Student: The target is a NusG-like N-terminal domain-containing protein from Tannerellaceae.

Target sequence: MEKKELKRNADKTSWYVLYTAPRAEKQVRDRIDALGIECWLPLHRTPRVWSDRVKIVELPLFNSYLFVRCTDPELRNLIRVYGVARIVYYNGKPAVVRQKEIDAIQEFLDQASEHALCPGEEVEILCGAMKHVSGKVKKIKKNHLVLYLEQLGATVCVKLDDVARVDRLK

Starting minibinder: QGKREYIMELAGYAFSVIGNIRELLKIRKKLLKRKREGKDPDETNWFLRWSKRELKMQTLFLIFLINKIKEVM

In silico complex, binder last:
Amino acid sequence: MEKKELKRNADKTSWYVLYTAPRAEKQVRDRIDALGIECWLPLHRTPRVWSDRVKIVELPLFNSYLFVRCTDPELRNLIRVYGVARIVYYNGKPAVVRQKEIDAIQEFLDQASEHALCPGEEVEILCGAMKHVSGKVKKIKKNHLVLYLEQLGATVCVKLDDVARVDRLK
Amino acid sequence: QGKREYIMELAGYAFSVIGNIRELLKIRKKLLKRKREGKDPDETNWFLRWSKRELKMQTLFLIFLINKIKEVM
């Protein structure tokens, strides 16, 4: 009699949605990560034009929304995290996002991010005599990059396939 | 009851994507000005191509969200 109801909730993880205070998405993500709970804030890259340069910033894809993967009891405790406004509900229960919907959003972001290097980014050379040397992207040409290597005080041309982005952004 | 809440959630996502598209259009106006001024032509043209691709992706995602809303209704 009691076993059936206990089994439905105790150990099951699902993807849920939190609504956050405006512009608090990254801080809430960091707070939830600190609790050891799996949390995903989908970000997209967009240019910003300043008077003297163009730079890329990462912004939430969905303003004020954050995805968490946890159990129901863990979810209920997340209300107390500073910056969380509410749990998103569907049919009187916390809304469950299907894994295929999470995967679809991730696929969109992977396609946009995986193949894009931007001027001003730091990259590492993957092969050749300068393997493991890092440089800043100065120009992006059809088949190659122009990099500034601070260690050498020089610019070099490298093939696009011969570098990887250094993940220094937070 | 819950159907209405789900539709409002999907609408929230769609409003965010519309905002992203509007911001990209503003950015493209600034990039086109930068191009007319001759500032960093290779960089400026790169960001124009990049922002055009991003607009296309955001627009396709918006269409997906609108279709999802129609399915629920």
């Amino acid at each position: 009699m009691e076993k059936k109801e206990l089994k439905r909730n105790a150990d099951k993880t699902s993807w849920y949605v939190l609504y956050t205070a405006p512009r608090a998405e990254k801080q809430v993500r960091d707070r939830i990560d600190a609790l050891g709970i799996e949390c995903w804030l989908p970000l997209h890259r967009t240019p910003r034009v300043w008077s003297d340069r163009v730079k890329i910033v990462e912004l939430p894809l969905f303003n004020s929304y954050l995805f968490v993967r946890c159990t129901d009891p863990e979810l209920r405790n997340l209300i107390r995290v500073y910056g969380v406004a509410r749990i998103v509900y569907y049919n009187g229960k916390p809304a469950v996002v299907r894994q295929k919907e999470i995967d679809a959003i991730q696929e969109f972001l992977d396609q946009a991010s995986e193949h894009a290097l931007c001027p001003g980014e730091e990259v590492e050379i993957l092969c050749g005599a300068m393997k493991h040397v890092s440089g800043k992207v100065k120009k992006i040409k059809k088949n190659h990059l122009v990099l500034y290597l601070e260690q050498l005080g020089a610019t070099v041309c490298v093939k696009l396939d011969d570098v990887a982005r250094v993940d220094r952004l937070k | 009851q819950g159907k209405r809440e789900y539709i409002m959630e999907l609408a929230g996502y769609a409003f965010s994507v519309i905002g992203n598209i509007r911001e990209l259009l503003k950015i493209r106006k600034k990039l086109l000005k930068r191009k007319r001024e001759g500032k960093d032509p290779d960089e400026t043209n790169w960001f124009l191509r990049w922002s055009k691709r991003e607009l296309k992706m955001q627009t396709l995602f918006l269409i997906f969200l609108i279709n999802k809303i129609k399915e629920v209704m």

All structures and outcomes here are computer predictions, not measurements. In the first trial, what does changing the binder's Glu23 to Leu do?

Tutor: It is predicted to be harmless but brings no gain, so the start remains the working design. On the binder's first helix, Glu23 only grazes target Arg48, and leucine only grazes target Thr46 and Leu59. Neither seems engaged enough to matter.

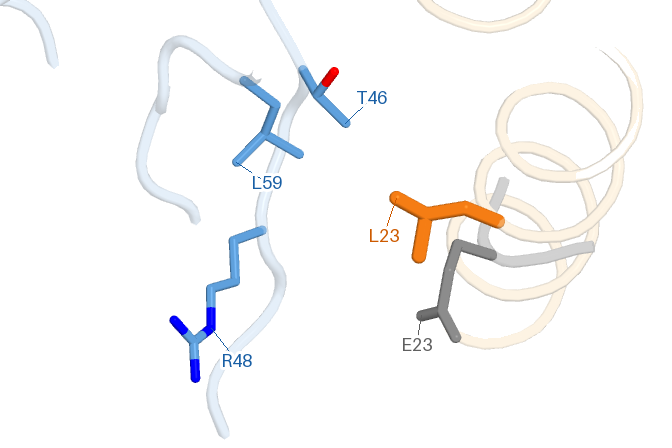
Glu23 to Leu, with the old side chain in gray, the new one in orange, and target Thr46, Arg48 and Leu59 in blue. The close-ups each come from a single predicted structure, whose polar contacts are dashed; the discussion ignores those that don't recur across predictions.

Student: What about Tyr13 to Met, on the same helix?

Tutor: That scores far above the start and becomes the working design. Tyrosine lies against target Phe62, Tyr65 and Phe67, and methionine keeps Phe62 and Tyr65. Nearby, binder Tyr6 gains packing with target Val88 and Ala95, and binder Glu9 gains a backbone hydrogen bond to target Tyr65. A slimmer, flexible side chain may let the helix settle better on this aromatic patch.

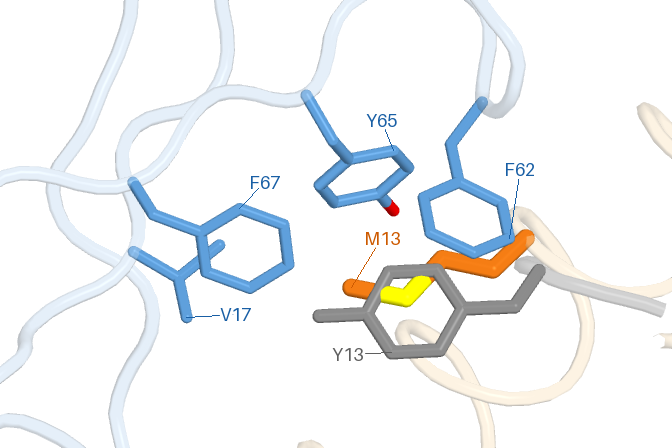
Tyr13 to Met, with target Val17, Phe62, Tyr65 and Phe67.

Student: How do Arg34 to Leu, Glu43 to Asp and Lys68 to Glu fare together?

Tutor: They are predicted to be harmful and are dropped. Leucine loses Arg34's hydrogen bond to the target's Asp52 backbone and its contact with target Val54. On the second helix, the shorter Asp43 gives up target Pro119. Lys68 pairs with target Glu101 while sitting near the like-charged target Arg98, and glutamate simply swaps which neighbor attracts and which repels. No single mutation can be blamed.

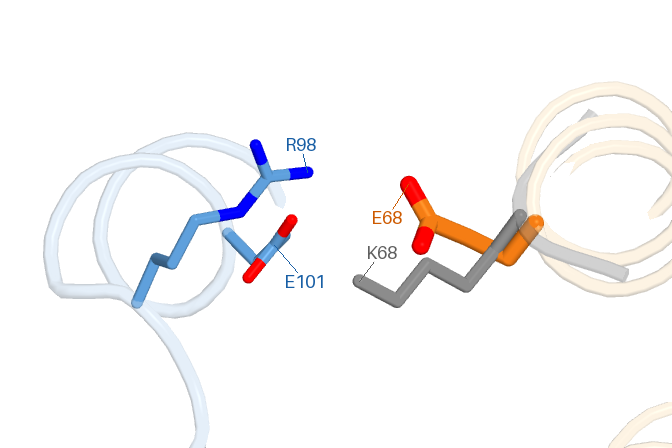
Lys68 to Glu, with target Arg98 and Glu101.

Student: And Gly12 to Glu, Ser16 to Arg and Leu24 to His, all on the first helix?

Tutor: This variant scores far below the working design. Position 12 hardly meets the target either way. Arg16 keeps serine's hydrogen bond to the target's Asn63 backbone and adds one to target Tyr19, but leaves target Phe62. His24 bonds to target Thr46, which leucine only brushed. Meanwhile, binder Glu9 loses its backbone bond to target Tyr65. The larger side chains may displace the helix, at a cost the new bonds cannot repay.

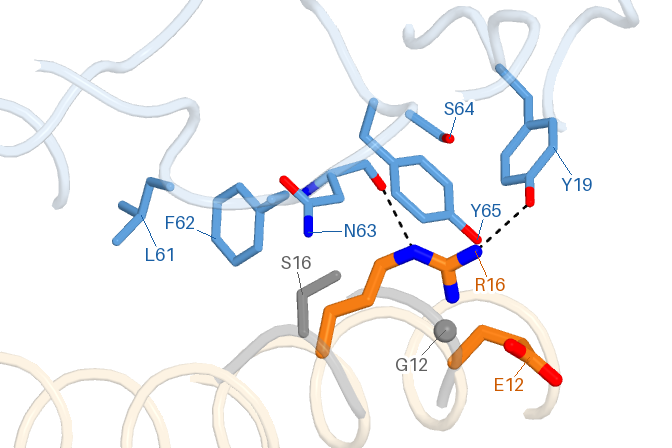
Ser16 to Arg and Gly12 to Glu, with target Tyr19, Phe62, Asn63 and Tyr65.

Student: What happens with Trp50 to Tyr, on the second helix?

Tutor: It is predicted to be helpful and joins Met13 in the working design. Like tryptophan, tyrosine rests against target Arg45, Pro47, Ile56 and Ala116. It loses target Cys118 but adds a hydrogen bond to the Arg45 backbone. Binder Glu54 also gains a bond to target Thr46, and binder Leu24 now meets Pro47, so the smaller ring may allow a closer fit along this target strand.

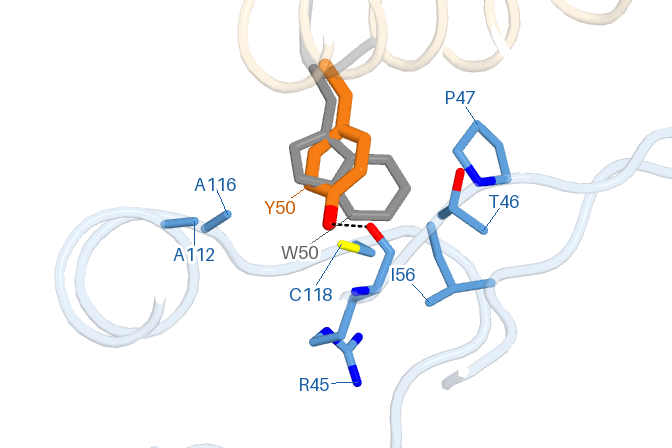
Trp50 to Tyr, with target Arg45, Pro47, Ile56, Ala116 and Cys118.

Student: Suppose we combine Phe47 to Tyr, Glu54 to Ile and Glu71 to Ser?

Tutor: The result is about level with the working design, which stays. Tyr47 keeps phenylalanine's packing and adds a hydrogen bond to the target's Pro119 backbone. However, Ile54 cannot make glutamate's bonds to target His44 and Thr46, and Ser71 loses a salt bridge to target Arg98. Gains and losses along the second helix may cancel, or each may be small.

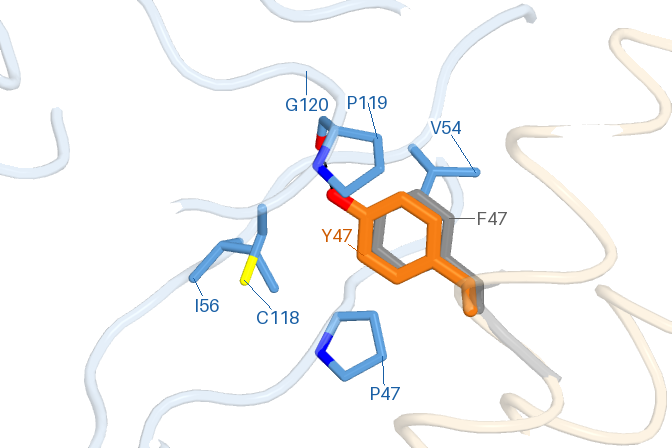
Phe47 to Tyr, with target Pro47, Val54, Ile56 and Pro119.

Student: What comes of Met13 to Val, Ser51 to Ile and Phe61 to Trp?

Tutor: Together they are predicted to be very harmful. Val13 keeps methionine's partners, and Ile51 gains packing with target Pro47. On the second helix, Phe61 touches target Leu61, Ile105, Phe108 and Leu109, whereas tryptophan touches target Phe62 and Ile105. It may be too bulky for that hydrophobic patch, and valine generally favors helices less than methionine does, but this trial cannot separate those ideas.

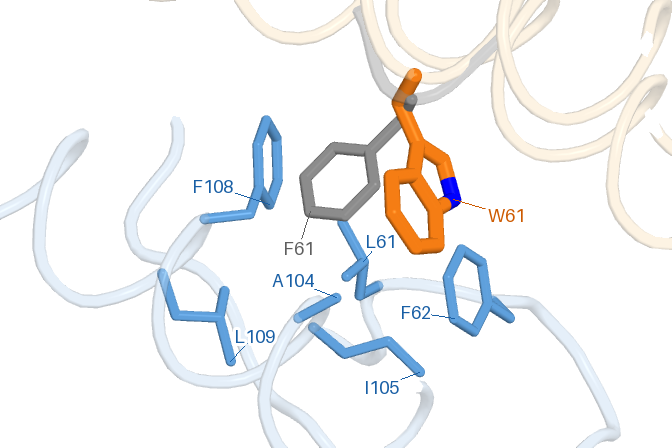
Phe61 to Trp, with target Leu61, Phe62, Ile105, Phe108 and Leu109.

Student: And Leu60 to Gly alone?

Tutor: It comes out as harmless, though it is not adopted here. Removing the side chain nearly ends this position's contact with target Phe108. Binder Phe64, a helical turn away, picks up target Ala104 and Phe108, which may compensate.

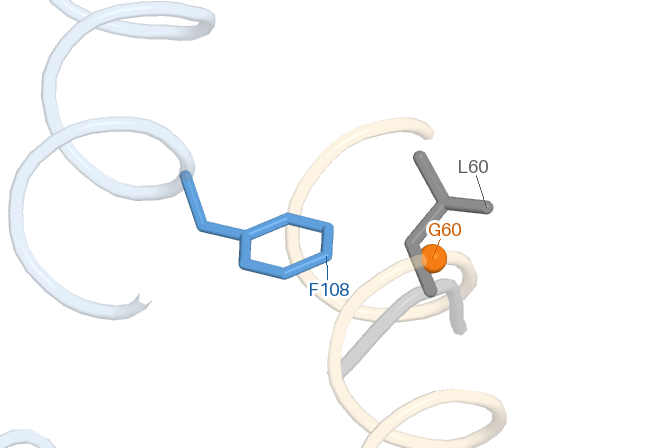
Leu60 to Gly, with target Phe108.

Student: How about Leu24 to Glu, Lys68 to Gln and Glu71 to Asn?

Tutor: That set scores far below the working design. Glu24 trades leucine's packing against target Pro47 for a hydrogen bond to target Thr46, while binder Glu54 loses its own hold on Thr46. The neutral amides at 68 and 71 give up salt bridges to target Glu101 and Arg98. Placing a charge in a nonpolar contact could be costly, though the lost bridges may contribute.

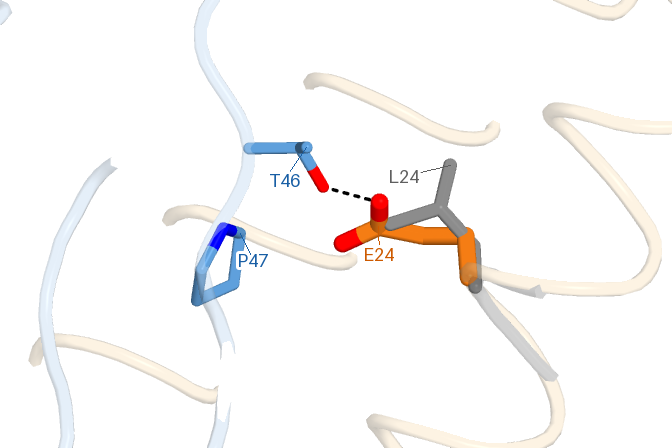
Leu24 to Glu, with target Thr46 and Pro47.

Student: What does Glu9 to Asp do, early in the first helix?

Tutor: It is predicted to be harmless, and the working design is unchanged. Although shorter, aspartate keeps the hydrogen bonds to target Tyr65, the packing with target Val88 and the salt bridge to target Arg86. Either acid appears to serve.

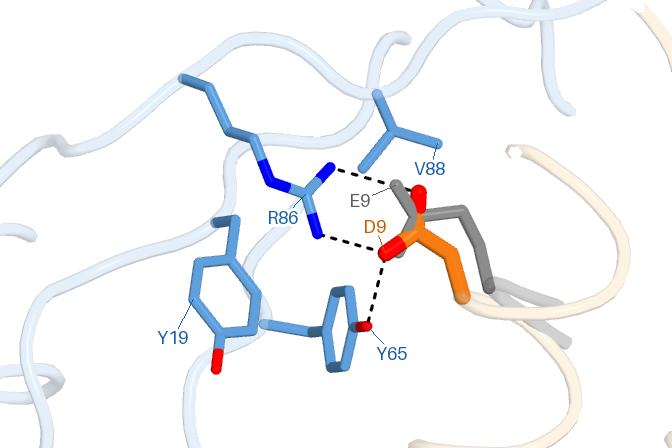
Glu9 to Asp, with target Tyr65, Arg86 and Val88.

Student: And Lys3 to Ile, Leu24 to Phe and Arg34 to Met?

Tutor: The combination is predicted to be very harmful. Ile3 packs more closely with target Tyr90 than lysine does, and Met34 retains target Val54. Phe24 spreads beyond target Pro47 onto target His44 and Thr46, and binder Glu54 loses its hydrogen bonds to both. Replacing Glu54 was tolerated in an earlier combination, so those bonds alone are an unlikely explanation. Perhaps the ring crowds the site and leaves the acid without partners.

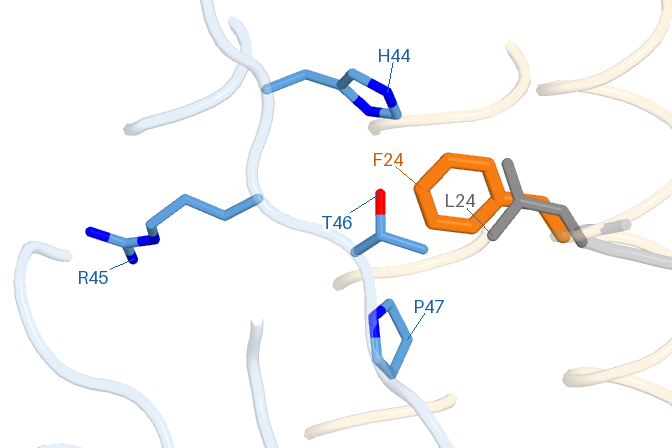
Leu24 to Phe, with target His44, Thr46 and Pro47.

Student: What if the only mutation is Lys68 to Asn?

Tutor: It scores about the same as the working design and is not kept. Asparagine has no lasting contact with the target, so both the attraction to target Glu101 and the repulsion from target Arg98 disappear. Lysine's net contribution is probably small.

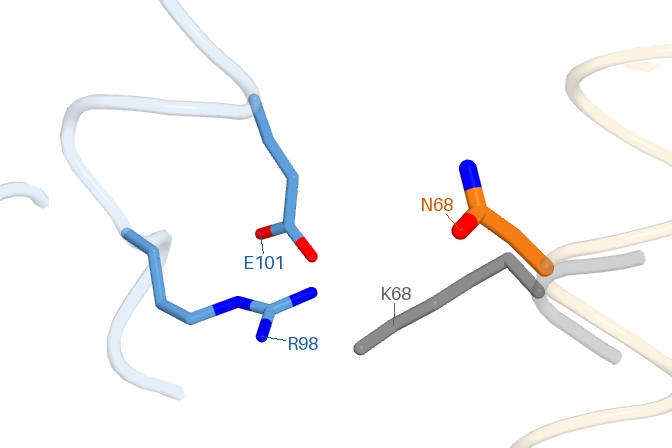
Lys68 to Asn, with target Arg98 and Glu101.

Student: How do Gly2 to Ser, Glu9 to Asp and Asp42 to Glu turn out?

Tutor: They are predicted to be harmless, and none is carried forward. In the binder's opening loop, Ser2 adds hydrogen bonds to the backbone of target Asn91 and Gly92. Asp9 again keeps glutamate's contacts, while Glu42 exchanges a salt bridge with target Lys141 for packing against target Lys139. Extra bonds at the edge of an interface need not give a net gain.

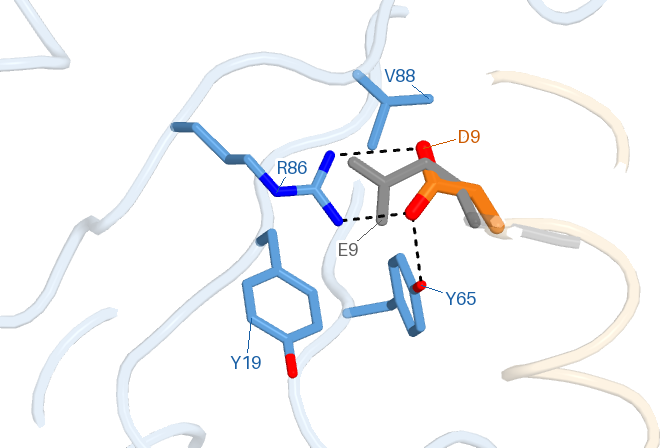
Glu9 to Asp, with target Tyr19, Tyr65, Arg86 and Val88.

Student: What about Phe64 to Asn?

Tutor: The prediction barely moves, so phenylalanine stays. Its ring lies against target Glu101, while asparagine finds no steady partner. In this working design, that contact seems dispensable.

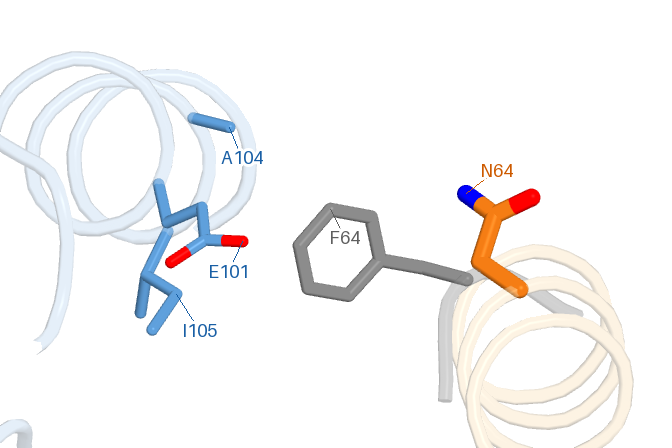
Phe64 to Asn, with target Glu101, Ala104 and Ile105.

Student: And Glu9 to Pro, Tyr50 to Ile and Phe61 to Ser?

Tutor: That variant scores below the working design. Pro9 still packs with target Tyr65 and Val88 but loses the hydrogen bonds and the salt bridge to target Arg86. Ile50 keeps much of tyrosine's packing but loses target Arg45, backbone bond included. Small, polar Ser61 scarcely reaches target Phe108. Any of these losses could matter.

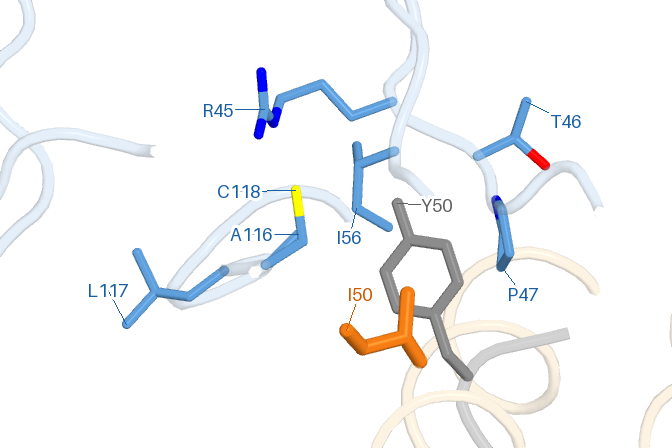
Tyr50 to Ile, with target Arg45, Pro47, Ile56 and Ala116.

Student: What does Glu9 to Lys do by itself?

Tutor: It is predicted to be very harmful. Lysine keeps the packing and the backbone bond to target Tyr65, but loses the side-chain bond and puts a positive charge beside target Arg86, where there was a salt bridge. Since aspartate is tolerated, charge appears to matter more here than length.

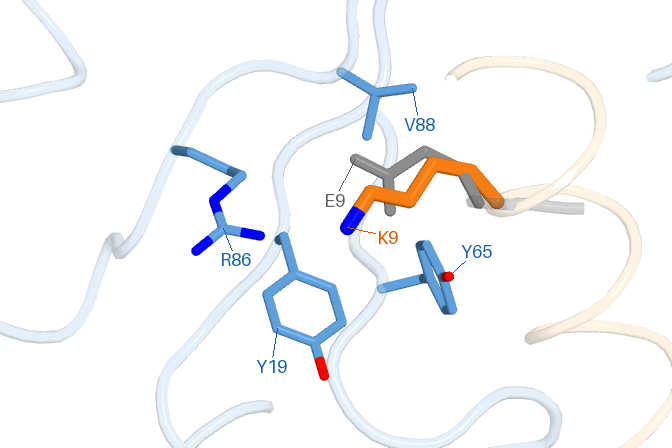
Glu9 to Lys, with target Tyr65, Arg86 and Val88.

Student: How about Ile27 to Thr, Leu60 to Gly and Phe61 to Val?

Tutor: This set scores above the working design and replaces it. On the first helix, Thr27 keeps isoleucine's contact with target Pro47 and adds a hydrogen bond to its backbone. Val61 gives up target Ile105 and Leu109 but stays on the hydrophobic patch, against target Leu61, Phe62 and Phe108. As Gly60 withdraws from Phe108, binder Phe64 again gains that residue and target Ala104. Gly60 alone was neutral, which points toward Thr27, Val61 or the combination without settling the credit.

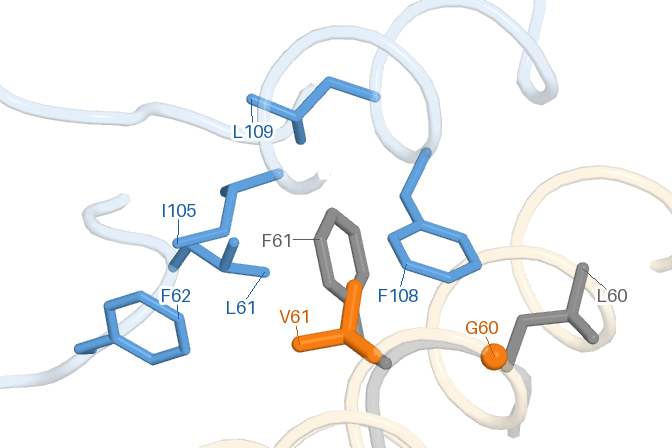
Phe61 to Val and Leu60 to Gly, with target Leu61, Phe62, Ile105, Phe108 and Leu109.

Student: Which design is best overall?

Tutor: That one, and it scores far above the start. It carries Tyr13 to Met, Ile27 to Thr, Trp50 to Tyr, Leu60 to Gly and Phe61 to Val.

Final sequence: QGKREYIMELAGMAFSVIGNIRELLKTRKKLLKRKREGKDPDETNWFLRYSKRELKMQTGVLIFLINKIKEVM

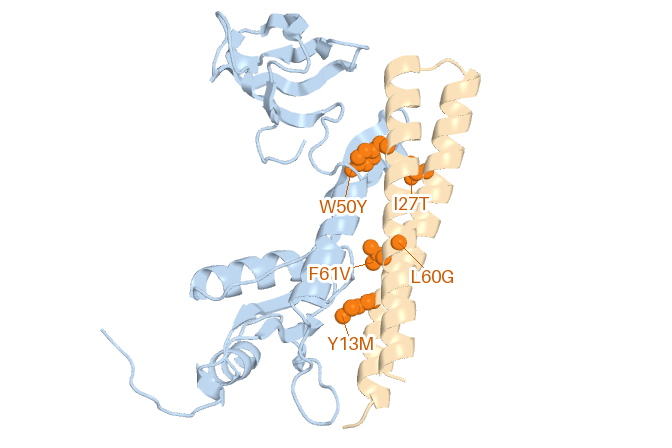
The final complex, with the target in pale blue, the binder in pale orange, and side chains that differ from the start as orange spheres.

Student: So what does this target want from a binder?

Tutor: The predictions favor moderately sized side chains on its hydrophobic patches, with hydrogen bonds to its exposed backbone. Single mutations give the clearest evidence: an acid at binder position 9 facing target Arg86, methionine over tyrosine at 13 against target Phe62 and Tyr65, and tyrosine over tryptophan at 50, bonding to the target's Arg45 backbone.

Combined mutations suggest, less firmly, a small polar serine at binder position 16, leucine at 24, threonine at 27 and a hydrophobic residue such as valine at 61. Binder Trp46 and Phe47 provide aromatic packing around target Pro119, and binder Arg34 and Glu54 add hydrogen bonds, though none is tested alone. Binder positions 23, 60, 64 and 68 each tolerate the single change tried.

The predictions argue most directly against a positive charge at binder position 9. They also disfavor combinations that put arginine at 16, a charge or ring at 24, or tryptophan or serine at 61, even when those designs make new contacts.